Fitting a helical minibinder to a Weeksellaceae esterase

This site on a Weeksellaceae esterase posed a problem of mixed chemistry. Charged side chains, serine hydroxyls and backbone groups lay alongside aromatic rings and hydrophobic loop residues. A binder on such a surface has to cover the nonpolar parts while giving each polar group it buries a partner to replace the water it loses.

Target sequence: MNNRLKCLLLNLFLLLSLSGKAQEKISIGEKKNLSSAILNENREIWIHLPKTYNDSSIHPAKYPVIYLLDGEINFESYAGMSDFLAKPPYADMPECIVVGIKNTERTRDLTPTKSHKKSPVNPDVVLFGDSGGSENFVRFIQEELKPFINKNYRTLDYSILVGHSFGGLFAVNVLLTHPEYFNAYVANDPSLWWDNKILITKTKEYLDKNKKFPDHKFLYVSQADNEEQNKNWNSDMTQAIEEFRGIVEKNGSLNYKHHFFENEVHGTVSYPGNYDALKYIFKGFRTDIKKLSKNPQLLEEEYKKFSQKAGAEFIPSESYLNVILKFMKTNGFKESETYFDGLKNKLYPQKN

Starting minibinder, 89 residues: GPSPEEAELIKEARRVIAAALRLIPKNTAESLIDAYNDLVRLVRKFRKRDVKDPEAKRLELEARSYAILANEIYIELTGLSFDFKKDVK

Predicted starting complex, target first:
């Protein structure tokens, strides 16, 4: 083999090696396809795992699950937002799995009743003729999607349903008809005007029958300032949301927060609304690390208090305990360091 | 009956409306923009030709209705709106 051929082969190898060192991608999740017998279609699901999910230096954890409607629109921002809020040392929420549900027939899936609204220019046309399929979509989520997620991923029995507009309508509908399906519900600018305010009627009927909303269920509602939209549409949206708010607040039994966003519109409100909703739902989850240096028992006390409010058991994560231990060691809080070392060994015993 | 040009427009209108009705349920900004634009383009063709045939007139009204629907869903999804009256002329 001559020197020119050896040089050519070496140059080809180097080019292949450089090609193999192309820039690494920042990945936020994976796409899965789920065949639905209930919906008779394939559904694309986007899945984001928290940063510690594959951390081999800690015990495998289980995570709450956030089910995000309109997943193809908000998945990237939501994954980043949940990771940010979960990040130590502040850790305003637990790390979560985020499941984005991509649309196929959104109006069918997210509306509780078939609309009979006619076109203003042609009375032979029903505008939302494909509406009213939400019962099958609820069944898809509960009977097919959740079992798939729980089988293939490490999940806690704590879940949040998140929606916007028709997705907010859907979230309220699930709270009223199947409140046991989720622990918390987020409705960004919900379309409560739908079908002569049918869900406001159903809310009144629910409270007439049951007197109270179920314990340990949370509802967050964001409201946009929709000045740039059709004035009639904005008035109907605003009136229905305020009427619903009035009923829920007068009853007083639901863990409920409403936030009007003066500088947001219908299409932008979900970003700040989702952020605020997570902070509301997980209020009390964060423990002040400076207080732990003097009173380490507070960590377990605060987690028990939060768990009672949430209706589910939460314990400090191993990764968070590692952050606490580093803080106590670095700052010379030896009594608290000993306490948390003992707590870590109790909750996460080392085994071979 | 319809003129040969109206008959061809009727055939196109049925195809365009059927395609739009498959796009609208997908509920993405792109699918709604595509459906809306195709329907508006069709309405403009009807207006330019000043159709007389009753079936052609019915299809124009249908195209207008589905353009309005596409815009309503687009508003519901995004908070943004097309200007239907301006877009058809």
């Amino acid at each position: 083999m001559n020197n020119r051929l050896k040089c050519l082969l070496l140059n080809l190898f180097l080019l292949l090696s450089l090609s193999g060192k192309a820039q690494e991608k920042i990945s936020i999740g994976e796409k899965k396809n789920l065949s639905s017998a209930i919906l008779n279609e394939n559904r694309e699901i986007w899945i984001h795992l928290p940063k510690t999910y594959n951390d081999s230096s800690i015990h495998p954890a289980k995570y709450p699950v956030i089910y995000l409607l309109d997943g193809e629109i908000n998945f990237e921002s939501y994954a980043g937002m949940s990771d940010f809020l979960a990040k130590p040392p502040y850790a305003d929420m637990p790390e979560c799995i985020v499941v984005g549900i991509k649309n196929t027939e959104r109006t069918r899936d997210l509306t509780p009743t078939k609309s009979h609204k006619k076109s203003p220019v042609n009375p032979d046309v029903v505008l939302f003729g494909d509406s009213g399929g939400s019962e099958n979509f609820v069944r898809f989520i509960q009977e097919e999607l959740k079992p798939f997620i729980n089988k293939n991923y490490r999940t806690l029995d704590y879940s949040i349903l998140v929606g916007h507009s028709f997705g907010g309508l859907f979230a309220v509908n699930v709270l009223l008809t199947h409140p046991e399906y989720f622990n918390a519900y987020v409705a960004n600018d919900p379309s409560l005007w739908w079908d002569n305010k049918i869900l406001i009627t159903k809310t009144k009927e629910y409270l007439d029958k049951n007197k109270k909303f179920p314990d340990h269920k949370f509802l967050y509602v964001s409201q946009a300032d929709n000045e740039e939209q059709n004035k009639n549409w904005n008035s109907d949206m605003t009136q229905a949301i305020e009427e619903f708010r009035g009923i829920v607040e007068k009853n007083g039994s639901l863990n409920y927060k409403h936030h009007f966003f003066e500088n947001e519109v219908h299409g932008t409100v979900s970003y700040p609304g989702n952020y605020d909703a997570l902070k509301y739902i997980f209020k009390g989850f964060r423990t002040d690390i400076k207080k732990l240096s003097k009173n380490p028992q507070l960590l377990e006390e605060e987690y028990k208090k939060f768990s009672q409010k949430a209706g589910a058991e939460f314990i400090p994560s191993e990764s968070y305990l590692n952050v606490i231990l580093k803080f106590m060691k670095t700052n010379g809080f030896k009594e608290s360091e000993t306490y948390f070392d003992g707590l870590k060994n109790k909750l996460y015993p080392q085994k071979n | 009956g319809p003129s040969p040009e109206e008959a061809e427009l009727i055939k196109e209108a049925r195809r365009v409306i059927a395609a739009a009705l498959r796009l609208i349920p997908k509920n993405t900004a792109e699918s709604l923009i595509d459906a809306y634009n195709d329907l508006v383009r069709l309405v403009r063709k009807f207006r330019k030709r000043d159709v007389k045939d009753p079936e052609a007139k019915r299809l124009e009204l249908e195209a207008r209705s589905y353009a309005i629907l596409a815009n309503e869903i687009y508003i519901e999804l995004t908070g943004l709106s097309f200007d239907f009256k301006k877009d058809v002329k």

All structures and outcomes here were computed, and none was measured at the bench.

The starting design met the target mainly through its third helix. Binder residues L61, S65, I68 and L69 lay along the target loop running from S119 to F128, while binder E76 reached a polar cluster around target R106 and S165. Each trial was compared with the incumbent, the best design up to that point, and its edits were carried forward only if they improved on it.

Trial 1. E76→I, near the end of the binder's third helix, was computed to be unfavorable. The glutamate had formed a salt bridge with target R106 and hydrogen bonds to target S165, S191 and the backbone of F166, while its own backbone bonded to target S165 and H266. With isoleucine there, the binder could not be placed reliably. A branched hydrocarbon can neither pair with arginine nor accept hydrogen bonds, which probably accounted for the loss. The starting design remained the incumbent.

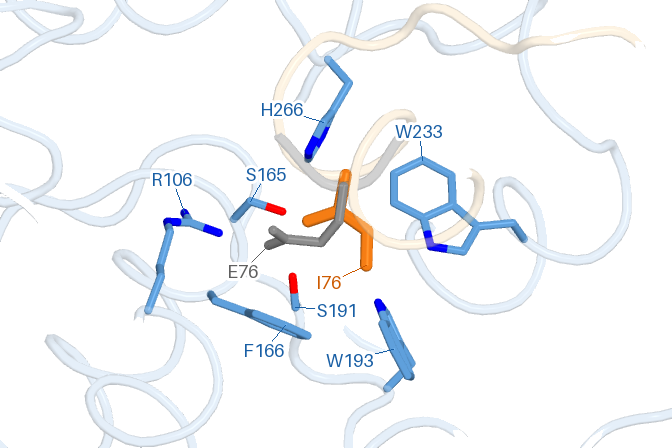
E76→I overlaid on the earlier pose near target R106, S165, F166 and S191, with the old side chain in gray, the new one in orange and target residues in blue. Here and below, any dashes link polar atoms that lie close in one sampled model; the text follows the consensus of the predictions, so the two can differ.

Trial 2. K26→Y/T28→N/I75→N was computed to be strongly unfavorable and was dropped. Binder K26, in the first helix, and T28, in the following loop, had made no consistent target contact, and I75 in the third helix had only grazed target Q229 and H266. The variant had no dependable docked position. Such sparse contacts did not explain so large a setback, and no single edit could be blamed.

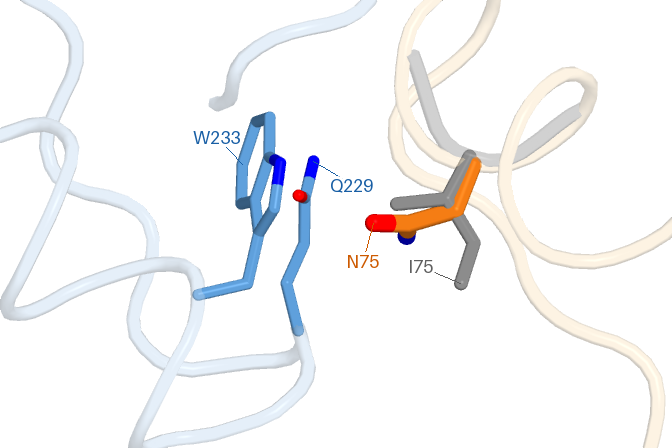
I75→N beside target Q229 and W233, with the variant superimposed on the earlier pose.

Trial 3. The third-helix edit S65→L was computed to be neutral. Serine had hydrogen-bonded to target S119 and rested against target V125, whereas leucine leaned on target V121 in a shifted pose. Binder L61, I68 and L69 lost contact with target N122, V121 and F128, respectively. In exchange, binder I24 and P25 reached target L127, and the P25 backbone bonded to target T107. The gains seemed to offset the losses, and serine stayed.

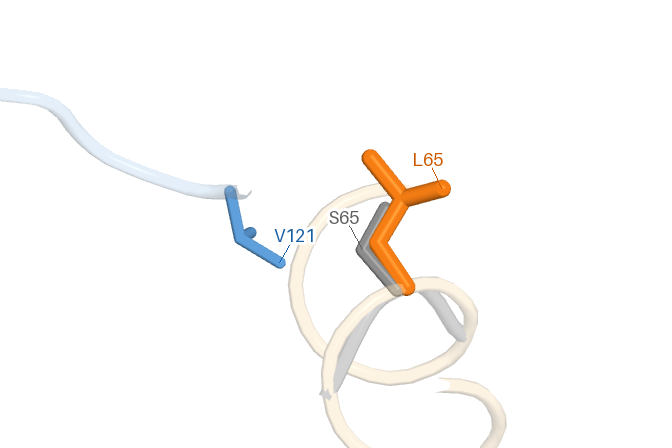
S65→L next to target V121, with the old binder superimposed on the new pose.

Trial 4. For E62→I, earlier in the same helix, the computed result was essentially unchanged. Glutamate had only brushed target N122, and isoleucine found no lasting partner, while binder S65 lost its contact with target V125. Hydrophobic surface generally helps when it is buried, and this side chain apparently had nothing to bury itself against. The edit was not kept.

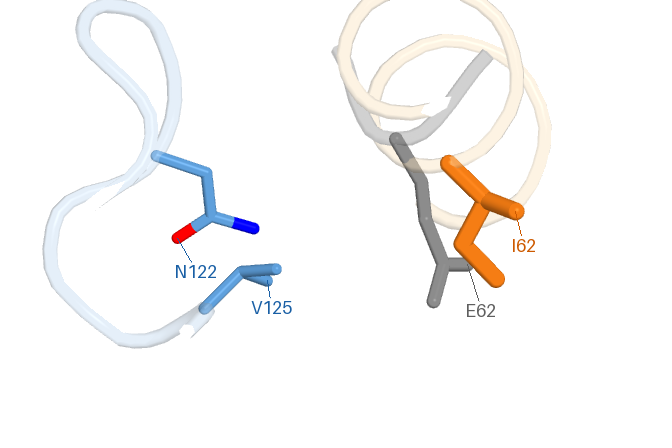
E62→I with target N122 and V125.

Trial 5. I75→Q, toward the end of the third helix, was computed to be favorable. Where isoleucine had skimmed target Q229 and H266, glutamine lay against target W233. Binder S81 also gained a hydrogen bond to target N230, although binder S65 slipped off target V125. Glutamine is longer and more flexible than isoleucine, so it may have reached the indole ring while keeping its amide comfortable in polar surroundings. This variant became the incumbent.

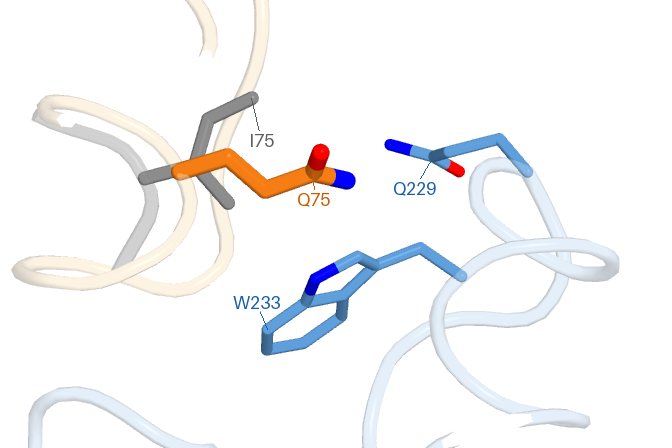
I75→Q alongside target Q229 and W233.

Trial 6. Together, D34→S/S65→V/L77→Y were computed to be unfavorable. Binder position 34, in the second helix, had no regular target partner before or after. In the third helix, V65 traded serine's bond to target S119 for contact with target P120 and V121. Binder L77 had sat at the edge of target I73, H164 and H266, whereas tyrosine bonded to target N103 and lay against target R106. The pose moved, bringing binder L21 onto target V125, K26 into a salt bridge with target E105, and N27 into a hydrogen bond with target T107. Binder I68, however, came away from target P120, V121 and L127. That lost packing may have outweighed the additions, and none of the edits was retained.

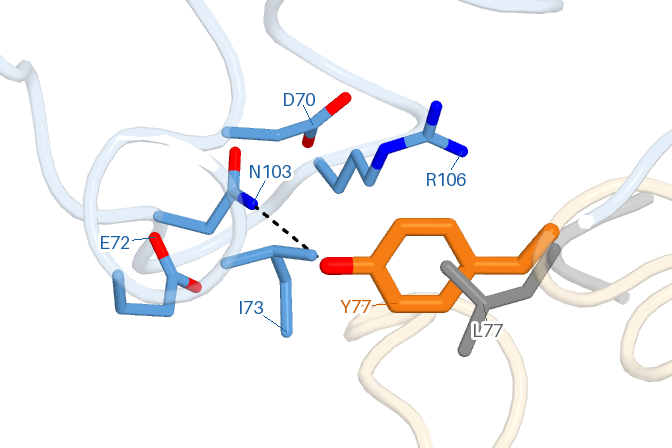
L77→Y among target D70, E72, I73, N103 and R106.

Trial 7. S65→A/G79→L/S81→Q was computed to be highly unfavorable, leaving the incumbent in place. The two binder serines had hydrogen-bonded to target S119 and N230, respectively, and G79, in the loop after the third helix, had lightly touched target W233 and H266. No trustworthy pose emerged for the variant. Removing both hydroxyls could have contributed, as could replacing a small, flexible glycine with leucine, but the trial did not separate these effects.

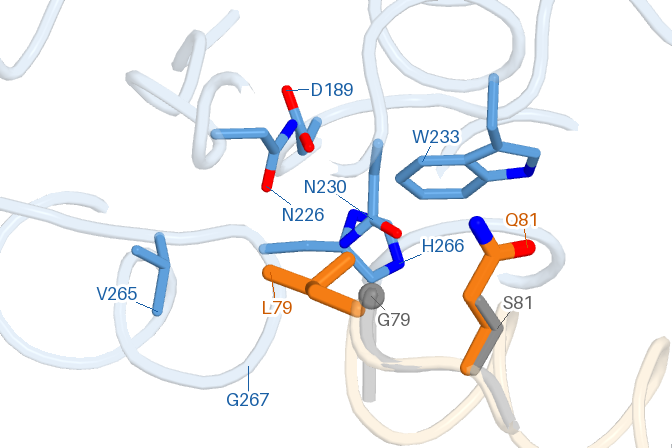
G79→L/S81→Q overlaid on the earlier pose, near target N230, W233, H266 and G267.

Trial 8. The charge reversal E76→R was computed to be strongly unfavorable. Glutamate's salt bridge with target R106 and its bonds to target S165, S191 and the F166 backbone gave way to an uncertain placement. Arginine would bring a bulky, positive hydrogen-bond donor to a site that already held a positive charge and several donors. Taken with the smaller penalty for isoleucine, this suggested that removing the acid was costly and reversing its charge more so. Glutamate was retained.

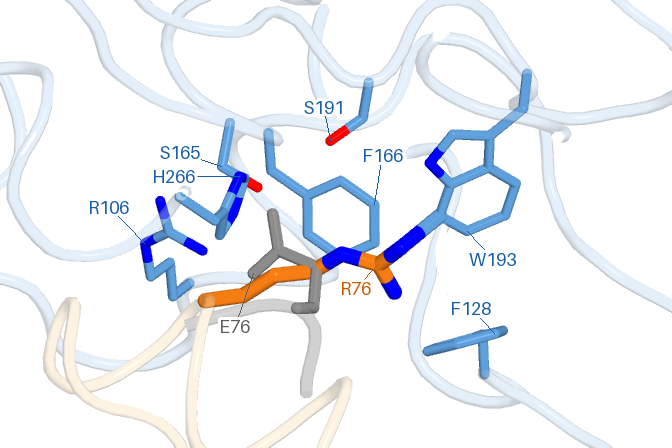
E76→R with target R106, S165, F166, S191 and H266.

Trial 9. The combination E72→V/L77→I/S81→T was computed to be unfavorable and was set aside. Binder E72, in the third helix, had paired with target K117 and packed against target L127 and F128, of which valine kept only F128. Binder position 77 remained marginal, and T81 merely brushed target N230, to which serine had bonded. The pose also shifted, and binder I68 lost target L127. The likeliest reading was that the interface had thinned in several places with nothing substantial in return.

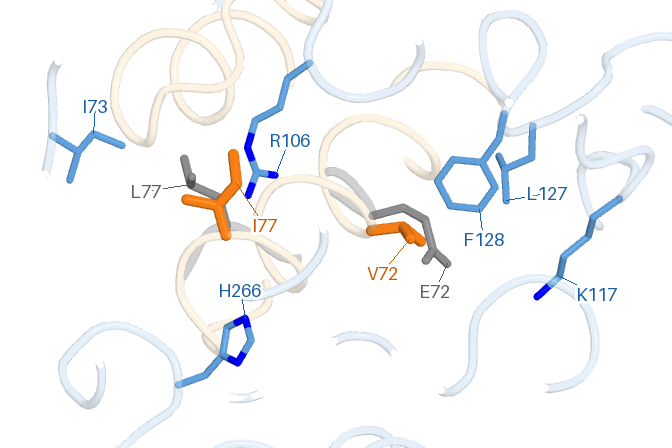
Binder edits L77→I/E72→V with target I73, R106, K117, L127, F128 and H266.

Trial 10. I73→L, in the binder's third helix, was computed to be favorable and joined the incumbent. Isoleucine had scarcely reached target F128, while leucine settled against it. Moving the branch point one carbon outward probably improved the fit to the ring, and leucine also tends to suit helices better. Binder E76 lost its hydrogen bond to target S191, so that particular bond appeared dispensable.

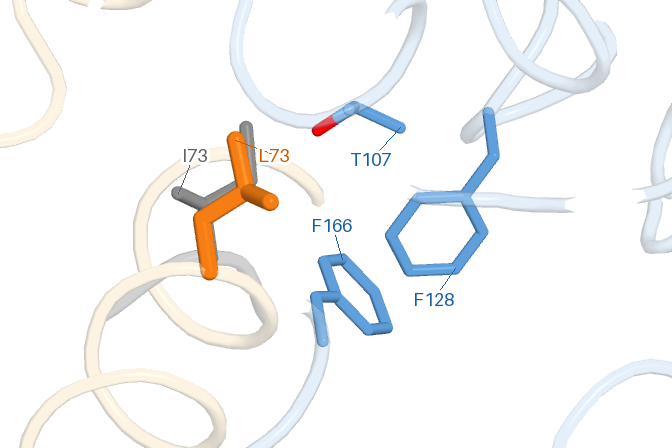
Binder edit I73→L near target T107, F128 and F166.

Trial 11. In the loop after the binder's first helix, N27→L was computed to be unfavorable. Both side chains lay against target R106, and binder E76 even regained its bond to target S191, so the contacts offered no clear explanation. A small amide may simply have suited this loop and the neighboring charge better than a hydrocarbon. Asparagine stayed.

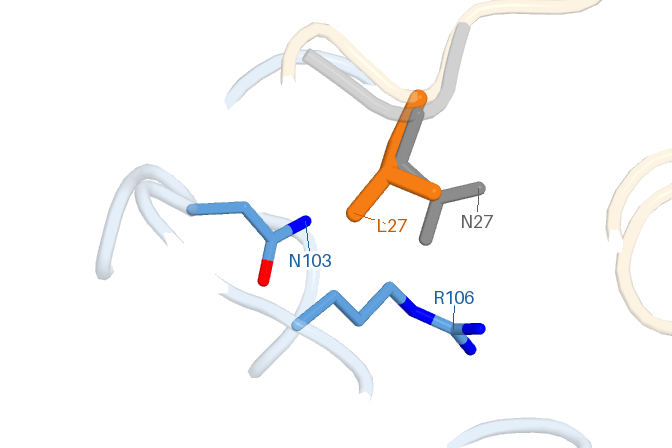
N27→L beside target N103 and R106.

Trial 12. L69→F, midway along the third helix, was computed to be unfavorable. Phenylalanine kept leucine's partners, target L127 and F128, but the binder changed position. Its L21 reached target V125, and its K26 gained a salt bridge with target E105 and a backbone bond with target R106. Meanwhile binder S65 lost target S119, and I68 left target P120 and V121. As in trial 6, new first-helix contacts apparently failed to repay a looser hold on that target loop. The edit was discarded.

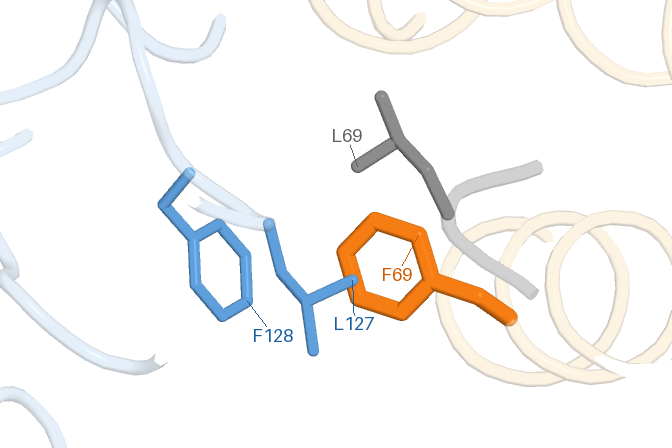
L69→F with target L127 and F128.

Trial 13. E62→N, in the third helix, was computed to be favorable. Glutamate had no persistent contact in the incumbent, whereas asparagine hydrogen-bonded to target N122. Binder P25 also gained a backbone-to-backbone bond with target R106, and E76 recovered its bond to target S191. Since isoleucine had made no difference here, the benefit probably came from a short amide able to donate and accept hydrogen bonds, more than from removing the charge. N62 was carried forward.

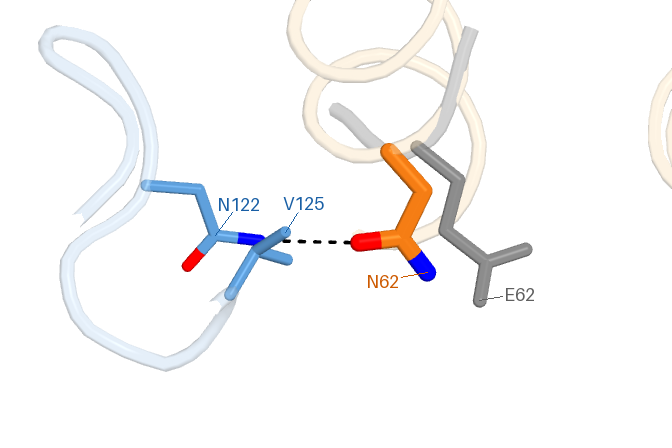
E62→N near target N122 and V125.

Trial 14. T28→A/E76→Y/G79→N was computed to be unfavorable by a wide margin. Binder T28 had lacked a stable partner, and G79 had only skirted target Q229, W233 and H266, but E76 had held the polar network around target R106 and S165. The variant could not be docked with confidence and was rejected. The earlier single edits at binder position 76 made loss of the carboxylate the leading suspect, although the two loop edits could have added to the damage.

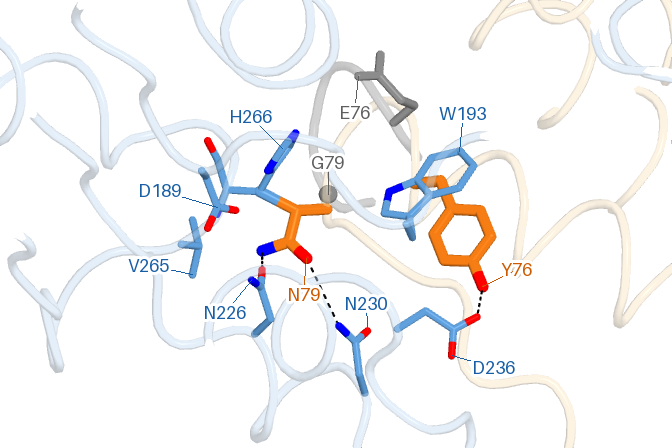
E76→Y/G79→N amid target residues including D189, W193, N230 and H266.

Trial 15. As a set, P25→R/R64→M/E72→L was computed to be favorable. In the first helix, proline had touched target E105 and made a backbone bond with target R106, while arginine formed salt bridges with target E105 and D130. In the third, M64 packed against target V121, which arginine had hardly reached, and L72 kept glutamate's contact with target F128. Binder N27 gained a hydrogen bond to target T107 and Y66 met target V125, while I68 lost target L127 and E76 lost target S191. Matching a cation to the acids and hydrophobic side chains to the nonpolar loop residues plausibly helped, though the credit could not be divided. All three edits entered the incumbent.

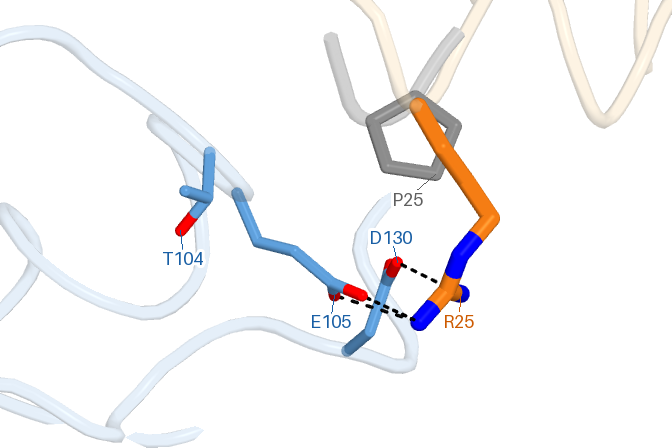
P25→R with target T104, E105 and D130.

Trial 16. The third-helix edit L69→Y was computed to be neutral. Tyrosine preserved the packing against target L127 and F128 and added a hydrogen bond to target D130. Binder I68 regained target L127 and L77 met target R106, but N27 lost its contact with target R106 and T78 its backbone bond to target G267. The hydroxyl's bond may explain why this ring was tolerated when phenylalanine was not, although the surrounding binder had also changed since then. Leucine was kept.

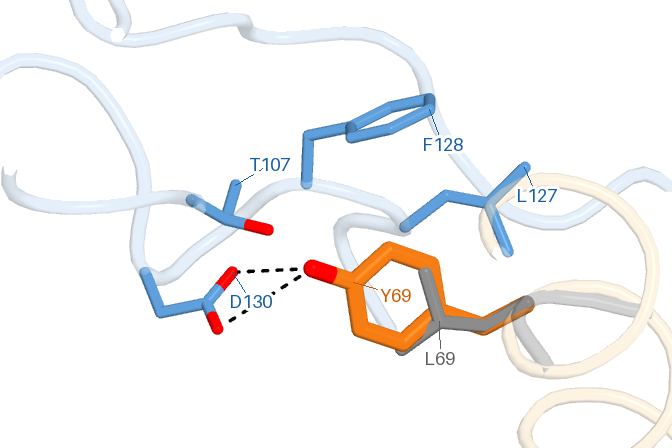
L69→Y among target T107, L127, F128 and D130.

The best design overall was the variant from trial 15, which differed from the start by P25→R/E62→N/R64→M/E72→L/I73→L/I75→Q. It was computed to be far more favorable than the starting design, and its interface was predicted with confidence.

Final sequence: GPSPEEAELIKEARRVIAAALRLIRKNTAESLIDAYNDLVRLVRKFRKRDVKDPEAKRLELNAMSYAILANLLYQELTGLSFDFKKDVK

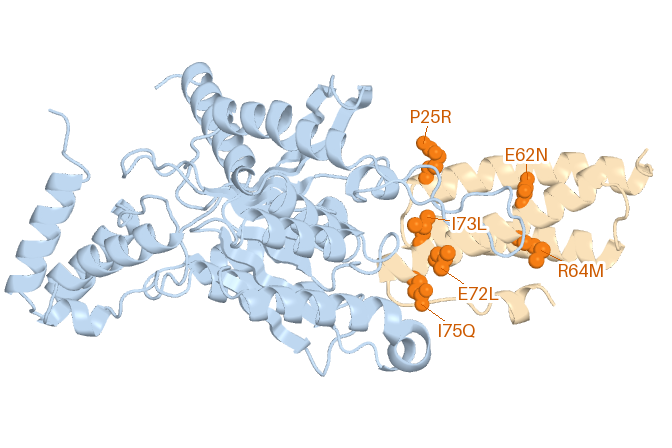
The whole final complex, with the target in pale blue, the binder in pale orange and side chains that differ from the start as orange spheres.

Above all, the predictions favored a glutamate at binder position 76, paired with target R106 and hydrogen-bonded to target S165 and the F166 backbone. Along the same helix they favored a hydrophobic face, with binder M64 and I68 against the target's P120 and V121 patch, Y66 on target V125, and leucines at 69, 72 and 73 around target F128. Amides suited the flanks, where binder N62 bonded to target N122, Q75 lay on target W233, and N27 met target R106 and T107. Binder R25 complemented target E105 and D130, although it was supported only jointly with M64 and L72.

The predictions argued against replacing binder E76, putting leucine at position 27 or putting phenylalanine at 69. Changes to binder G79 and S81 also appeared only in unfavorable variants, though always with other edits. New contacts alone were not enough: the favored designs added them while keeping the glutamate seated and binder I68 against target P120 and V121.